# Tuning a nanobody against an HMA domain-containing protein

The target is an HMA domain-containing protein from Mycoplasmatota: MTTTRRFSVPIKCASCNVTFEKLFSKYEDLQWFANVSEKILKIVADEEKYSDEFIEELLKSVGYVAERID

The starting nanobody, numbered sequentially along its chain: QVKLEESGGGSVQAGGSLRLSCAASGHLGENIVMGWFRQVPGKEREGVARILVAVDLPWYADSVRDRFTISQDNAKNTVYLQMNSLKLEDTAIYYCTLIQFDPTPRSRRLEVWGQGTQVTVSS

The predicted pose of the binder on its target:
């Protein structure tokens, strides 16, 4: 079942969208949206397929320590 | 099972360079992060550099950014850490790491550590 999740991510710069595109583009059933000013990454995906742990580990691999806020 | 073979450590004078290598063998999944942690005796291990293999995306600790470069040879499942402009504080045991995680099934995460490679920087 597809859900919307919000993660607090220490987004520092405009190039973060390029990084997120590289991280998530191969997952065709996952949509993402980054709010740089609020430092929030929104993920729209099946939570059973793309767990919180998976998203957090993927972000951690490129230096973002993310925390789910909803 | 996954195995890591480390090489490339040693001693060098400050300002010098060293290159570490780490080759992975065994059943490798799709989402692999390879890289290095280091540990000075009596202190906690700290991340140095790592790369998300599938998309060739590196990460560096602030203390090594601009001096160290991580790269990979996908044909050999091998990552390299080029360490330039070495400082005395870079002296540590460097551990190659491989983290493999899978979007499904949930909770499958593999973490493998090498035996460690001594890097010694002298003045």
């Amino acid at each position: 079942m597809t859900t919307t999740r919000r993660f607090s991510v220490p987004i520092k710069c405009a190039s973060c969208n390029v990084t997120f595109e590289k991280l998530f583009s191969k997952y065709e059933d996952l949509q993402w949206f980054a709010n740089v000013s609020e430092k929030i990454l929104k993920i729209v995906a099946d939570e059973e397929k793309y767990s919180d742990e998976f998203i957090e580990e993927l972000l951690k691999s490129v230096g973002y320590v993310a925390e789910r806020i909803d | 099972q996954v195995k890591l073979e480390e090489s490339g450590g040693g001693s060098v004078q400050a300002g010098g360079s060293l290159r570490l290598s780490c080759a992975a063998s065994g059943h490798l999944g799709e989402n692999i992060v390879m890289g290095w942690f280091r540990q000075v005796p009596g202190k906690e291990r700290e991340g140095v550099a790592r790369i998300l293999v599938a998309v060739d995306l590196p990460w560096y600790a602030d203390s090594v950014r601009d001096r160290f470069t991580i790269s990979q040879d996908n044909a050999k499942n091998t990552v390299y850490l080029q360490m330039n402009s070495l400082k005395l504080e870079d002296t540590a045991i460097y551990y190659c790491t491989l983290i493999q995680f899978d979007p499904t099934p949930r909770s499958r995460r593999l973490e493998v550590w090498g035996q460690g490679t001594q890097v010694t920087v002298s003045s």

All structures and binding changes here are computed by a model, and none is measured.

## The target's helices and neighboring loops

Problem: What does p.Leu52Ile + p.Leu57Gln + p.Phe101Glu do to the starting nanobody, our first baseline?

Solution: Predicted affinity falls sharply, and the model cannot place the mutant reliably. Leu52 only grazes the target, but Leu57 in CDR2 rests on target Lys22, Leu23 and Val62, and Phe101 in CDR3 on target Phe54, Glu57 and Leu58. Polar replacements probably suit these largely greasy patches poorly.

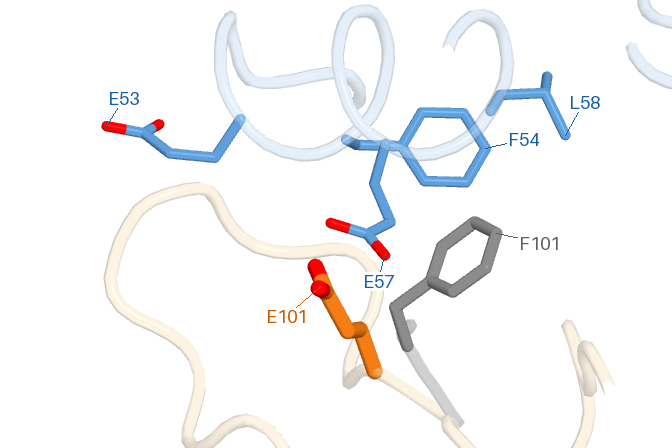
p.Phe101Glu overlaid on the baseline pose, with the old side chain gray, the new one orange, and target Glu53, Phe54, Glu57 and Leu58 blue. Throughout, dashed lines are the polar contacts of just the one model drawn; only those that persist from model to model count as bonds in the text.

Problem: How does p.Asn31Leu in CDR1 fare?

Solution: It comes out behind in the prediction, with no dependable pose. Asn31 hydrogen-bonds to target Tyr27, which a leucine side chain cannot do.

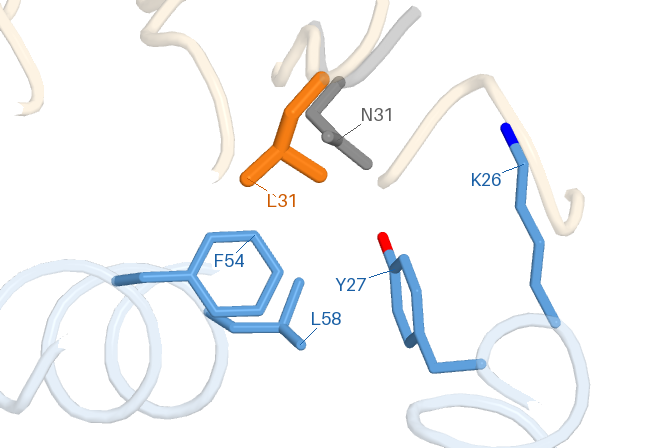
p.Asn31Leu near target Lys26, Tyr27, Phe54 and Leu58.

Problem: What about p.Pro103Arg in CDR3?

Solution: Predicted affinity rises, making this the new baseline. Arginine keeps proline's packing against target Tyr50 and Phe54 and also reaches target Tyr27. Its backbone hydrogen-bonds to target Ser51, perhaps helped by gaining the amide hydrogen that proline lacks.

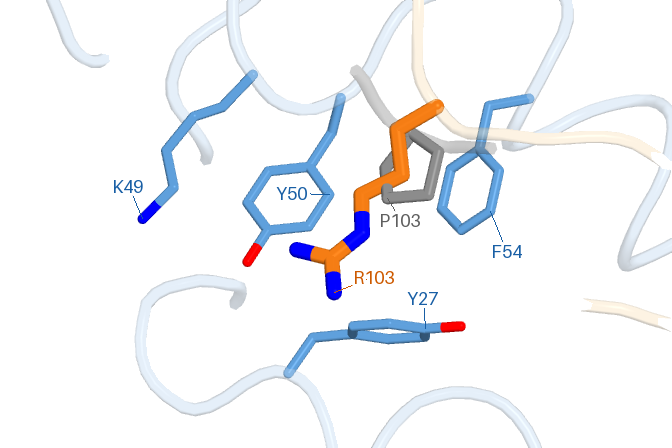
p.Pro103Arg beside target Tyr27, Lys49, Tyr50 and Phe54.

Problem: What follows from p.Arg50Asp + p.Trp59Phe + p.Pro105Trp?

Solution: The mutant lands far behind in the prediction, its placement uncertain. In the baseline's CDR2, Arg50 hydrogen-bonds to the backbone of target Lys60 and Ser61, while Trp59 covers target Val62 and Gly63. Pro105 is peripheral. Aspartate cannot donate those bonds, a plausible cause, though the substitutions are not separated.

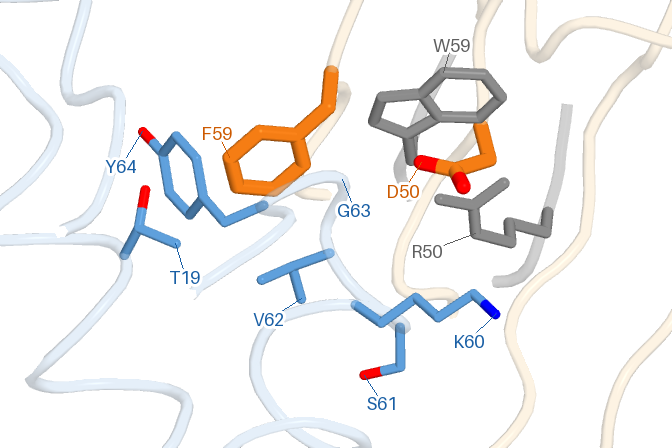
p.Arg50Asp and p.Trp59Phe near target Lys60, Ser61, Val62 and Gly63.

Problem: How does CDR3 take p.Ile99Val + p.Arg103Met + p.Thr104Arg?

Solution: This mutant comes out ahead in the prediction, and all three substitutions carry forward. Met103 keeps the aromatic contacts and the bond to target Ser51, adding packing on target Lys49 and a backbone-to-backbone bond with Ser51. Arg104 loses threonine's backbone bond to Ser51, and position 99 still just brushes target Glu57. Flexible, nonpolar methionine plausibly suits the aromatic cluster, but cannot be credited alone.

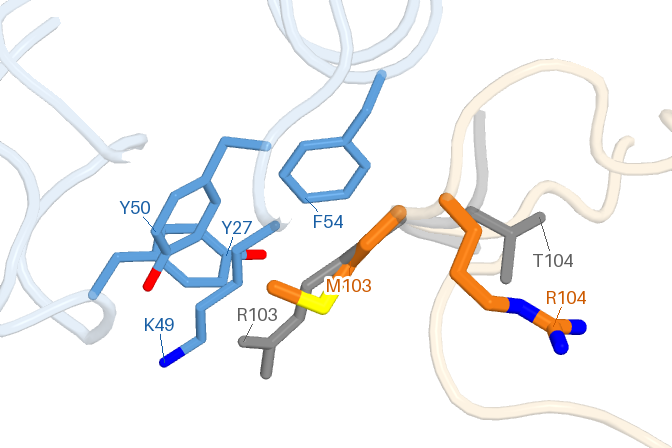
p.Arg103Met and p.Thr104Arg with target Tyr27, Lys49, Tyr50 and Phe54.

## The helix ending near target Ser61

Problem: What is the effect of p.Arg50Gly + p.Ala54Ser in CDR2?

Solution: Predicted affinity drops steeply. Gly50 makes no lasting contact, so the bonds to target Lys60 and Ser61 vanish, and Met103 loses its bonds to target Ser51. Ser54, like alanine, only skims target Lys26. New links to Lys26 from binder Glu30 and Asn31 apparently cannot compensate.

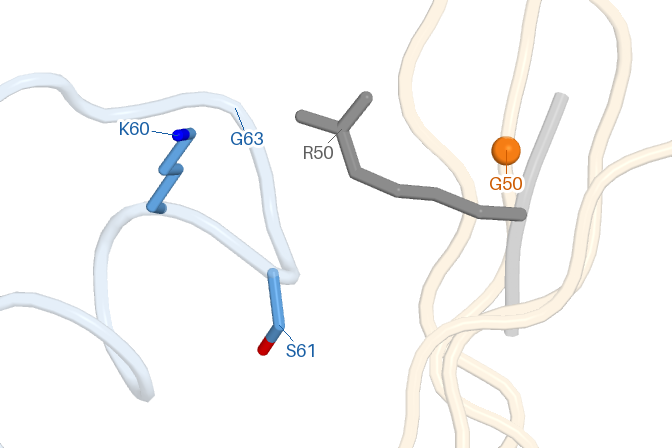
p.Arg50Gly near target Lys60, Ser61 and Gly63.

Problem: Where does p.Val99Pro + p.Phe101Tyr + p.Arg104Lys land?

Solution: Far behind in the prediction, without a trustworthy pose. Val99 and Arg104 hardly meet the target, whereas Phe101 lies against target Phe54, Glu57 and Leu58. Tyrosine's hydroxyl may fit badly there, or proline may distort CDR3.

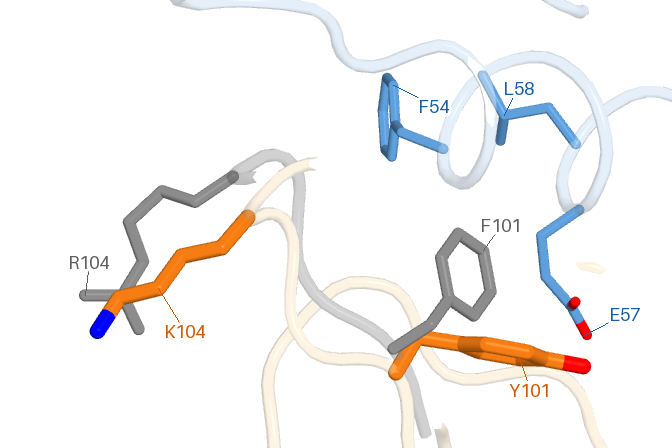
p.Phe101Tyr and p.Arg104Lys overlaid on the baseline pose, with target Phe54, Glu57 and Leu58.

Problem: And p.Val55Ile + p.Leu57Met + p.Phe101Tyr?

Solution: Predicted affinity falls a long way, and no clear pose emerges. Val55 is marginal, but Leu57 and Phe101 both pack against target helices. The substitutions are conservative, so these sites may be particular about shape. Tyr101 is a recurring suspect, though never tested alone.

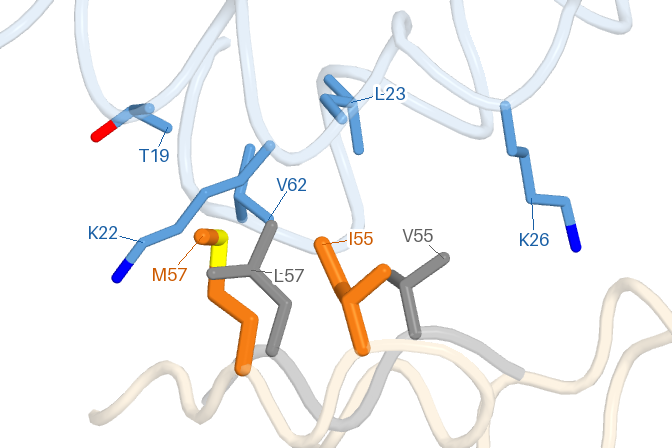
p.Val55Ile and p.Leu57Met near target Lys22, Leu23, Lys26 and Val62.

Problem: What does p.Arg50Gln + p.Trp59Ser do?

Solution: It trails far behind in the prediction. Gln50 preserves the bonds to the backbone of target Lys60 and Ser61, but little Ser59 touches only target Val62, giving up Gly63. Binder Leu52 and Leu57 also slip off target Leu58 and Leu23, respectively. Those hydrogen bonds seem insufficient without the surrounding packing, or perhaps arginine's charge.

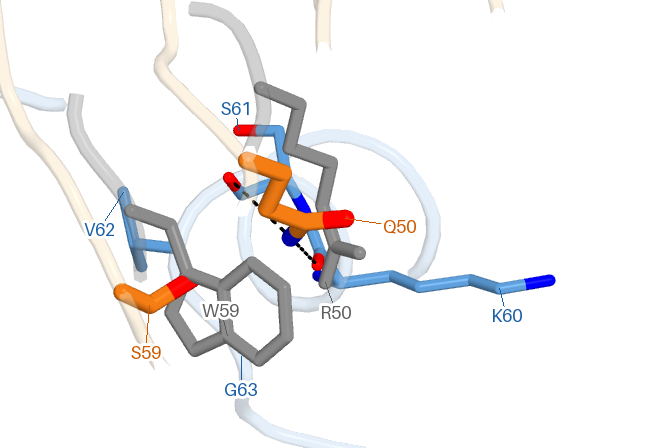
p.Arg50Gln and p.Trp59Ser beside target Lys60, Ser61, Val62 and Gly63.

## Target Tyr27 and the loop around Lys49

Problem: How does p.Asn31His fare?

Solution: Predicted affinity falls heavily, and the pose is unresolved. In this baseline Asn31 only grazes target Tyr27 and Phe54, so its contacts do not explain so large a loss.

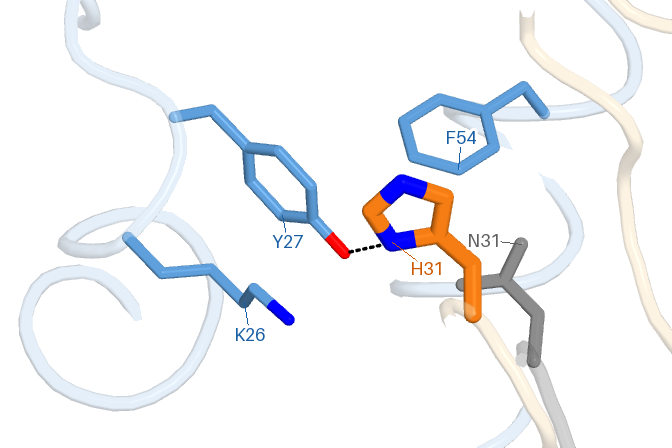
p.Asn31His near target Lys26, Tyr27 and Phe54.

Problem: What comes of p.Val99Leu + p.Arg104Lys + p.Pro105Glu?

Solution: The prediction puts it far behind, with no reliable placement. Of the three original residues, only Pro105 really packs, against target Glu48 and Ser51. Glutamate there might repel Glu48 or loosen CDR3.

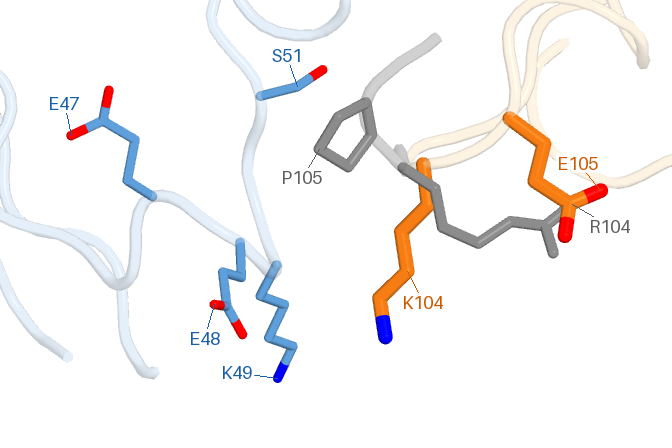
p.Arg104Lys and p.Pro105Glu with target Glu47, Glu48, Lys49 and Ser51.

Problem: What about p.Arg104Tyr?

Solution: Predicted affinity falls. Tyrosine leans on target Lys49, which arginine scarcely reached, and binder Asn31 gains contacts with target Tyr27 and Phe54. However, Met103 loses its Lys49 packing and its bonds to target Ser51, which may outweigh those gains.

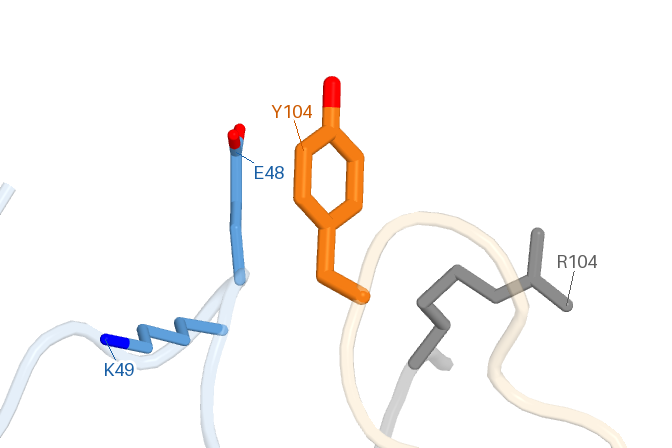
p.Arg104Tyr beside target Glu48 and Lys49.

## Back across the target's helices

Problem: What happens with p.Arg50Glu?

Solution: It comes out far behind in the prediction and has no convincing pose. Backbone carbonyls at a helix end, as around target Lys60 and Ser61, generally welcome hydrogen-bond donors and positive charge. Glutamate offers neither, a likely reason for the loss.

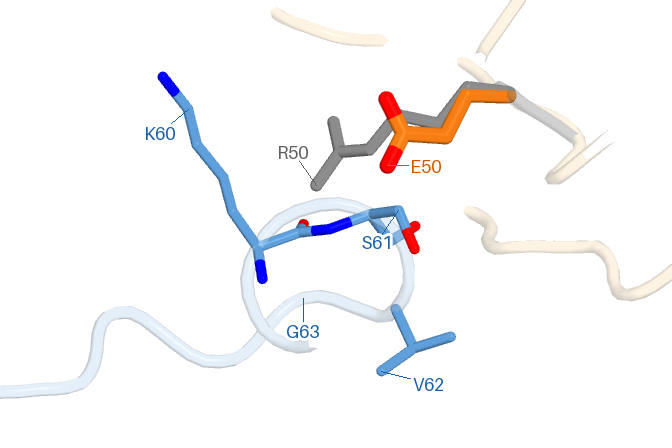
p.Arg50Glu overlaid on the baseline pose, with target Lys60, Ser61, Val62 and Gly63.

Problem: How does CDR2 take p.Leu57Trp?

Solution: Predicted affinity plunges, leaving the pose in doubt. Leucine sits among target Lys22, Leu23 and Val62. Tryptophan is hydrophobic too, so the trouble is probably size or shape.

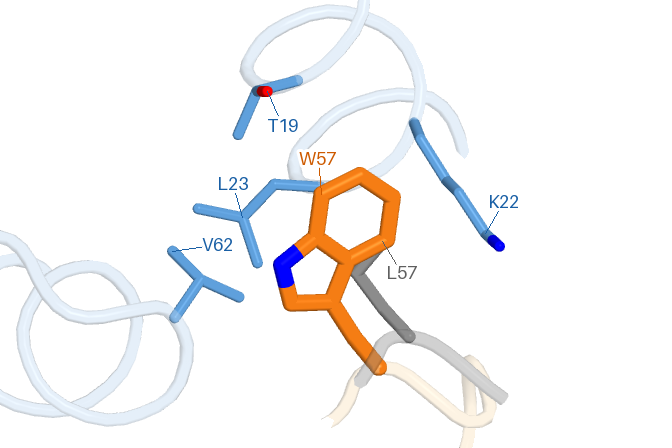
p.Leu57Trp near target Thr19, Lys22, Leu23 and Val62.

Problem: Where does p.Asn31Arg + p.Leu52Lys + p.Arg109His end up?

Solution: Far behind in the prediction, with no settled pose. In the baseline, Leu52 packs on target Leu58, and Arg109 in CDR3 forms a salt bridge with target Glu57 despite nearby Lys60. Putting charge beside Leu58 or weakening that bridge could each hurt, as could crowding at position 31.

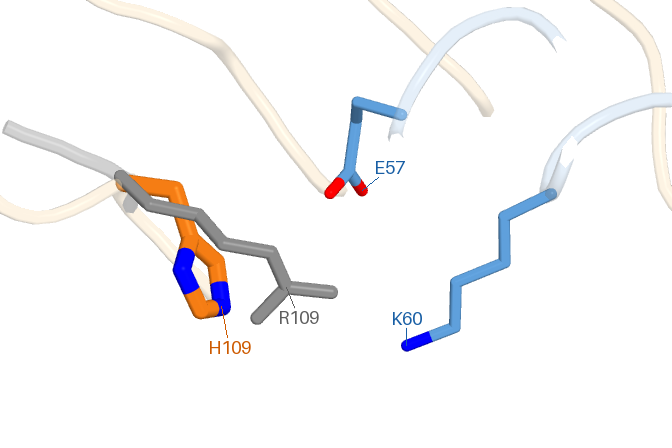
p.Arg109His overlaid on the baseline pose, with target Glu57 and Lys60.

## Around target Lys22 and Lys26

Problem: What does p.Val55Tyr do in CDR2?

Solution: Predicted affinity holds about level, so Val55 stays. Where valine skimmed target Lys22 and Lys26, tyrosine packs on target Leu23, Lys26 and Leu58 and hydrogen-bonds to Tyr27. Why this brings no gain is unclear from the contacts.

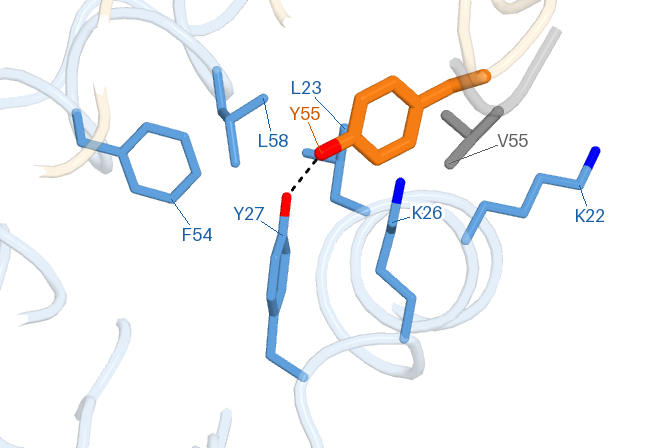
p.Val55Tyr among target Leu23, Lys26, Tyr27 and Leu58.

Problem: How about p.Leu57Ser + p.Asp102Arg + p.Arg109Lys?

Solution: Predicted affinity falls drastically, and the model cannot dock the mutant with confidence. Serine is probably too small to replace leucine against target Leu23 and Val62. Asp102 hardly touches the target, but reversing its charge, or altering Arg109's bridge to target Glu57, may contribute.

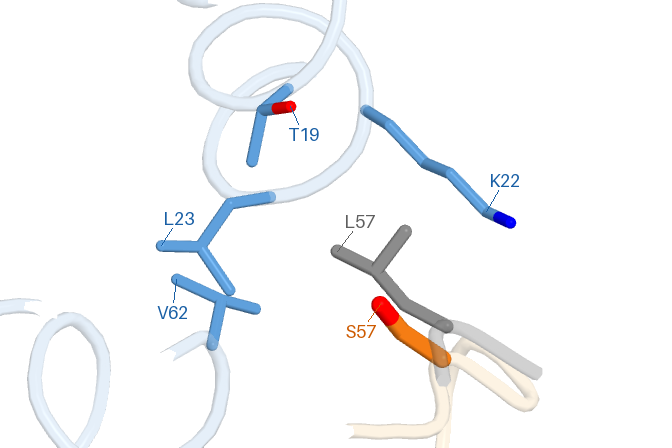
p.Leu57Ser near target Thr19, Lys22, Leu23 and Val62.

Problem: What is the result of p.Asn31His + p.Ala54Leu?

Solution: The pair comes out ahead in the prediction and joins the baseline. His31 hydrogen-bonds to target Tyr27 and packs on target Phe54, both only grazed by asparagine. Binder Leu54 and Val55 now rest on target Lys26, though Met103 leaves target Lys49. Since His31 alone fell far behind, Leu54 appears to make the difference, perhaps by steadying the loops against lysine's hydrocarbon stem. Leu54 alone is untested.

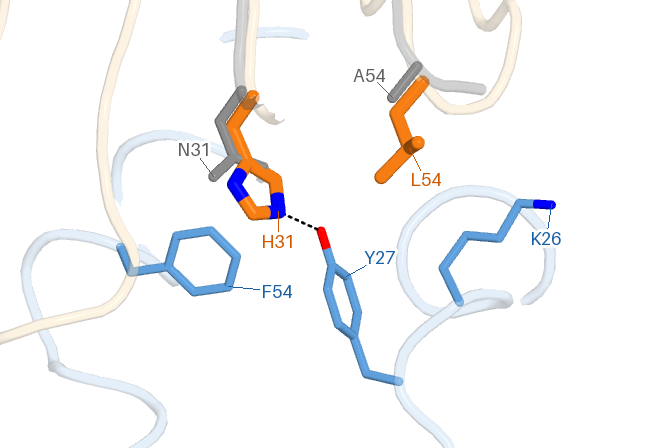
p.Asn31His and p.Ala54Leu with target Lys26, Tyr27 and Phe54.

Problem: What does p.Asp56Glu in CDR2 change?

Solution: The prediction is essentially a tie, and Asp56 stays. Either acid only brushes target Lys22, so the extra length seems to matter little.

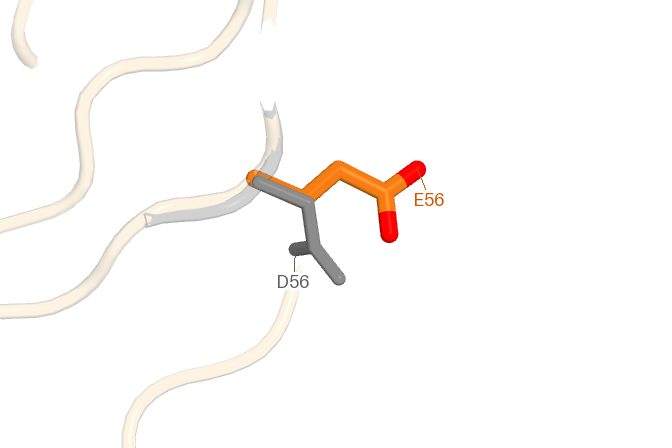
A close-up of p.Asp56Glu, with no target residue near enough to draw.

## What the target wants from a binder

The best design carries p.Asn31His + p.Ala54Leu + p.Ile99Val + p.Pro103Met + p.Thr104Arg. It comes out far ahead of the start in the prediction, with a confidently modelled interface.

Its sequence: QVKLEESGGGSVQAGGSLRLSCAASGHLGEHIVMGWFRQVPGKEREGVARILVLVDLPWYADSVRDRFTISQDNAKNTVYLQMNSLKLEDTAIYYCTLVQFDMRPRSRRLEVWGQGTQVTVSS

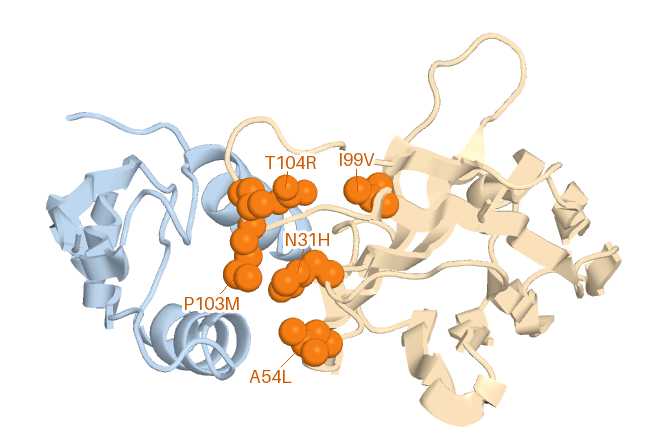
The final complex, with the target pale blue, the binder pale orange, and side chains that differ from the start as orange spheres.

The predictions favor well-fitted hydrophobic side chains on the target's helices: binder Leu57 against Leu23 and Val62, Trp59 over Val62 and Gly63, Leu52 on Leu58, and Phe101 on Phe54 and Leu58. Leu57 has the most direct support, since the others change only in combinations.

They also favor binder Arg50 bonding to the backbone of target Lys60 and Ser61, and Arg109 pairing with target Glu57. At binder position 103, a long, flexible residue such as methionine suits target Tyr27, Tyr50 and Phe54 while its backbone bonds to Ser51. At target Lys26 and Tyr27, binder His31 is favored when accompanied by Leu54.

The predictions argue against acids at binder position 50, tryptophan at 57, polar replacements in the hydrophobic patches, and changes that cost Met103 its bonds to target Ser51. Binder positions 55 and 56 each tolerate a substitution, but as Tyr55 shows, extra contacts need not raise predicted affinity.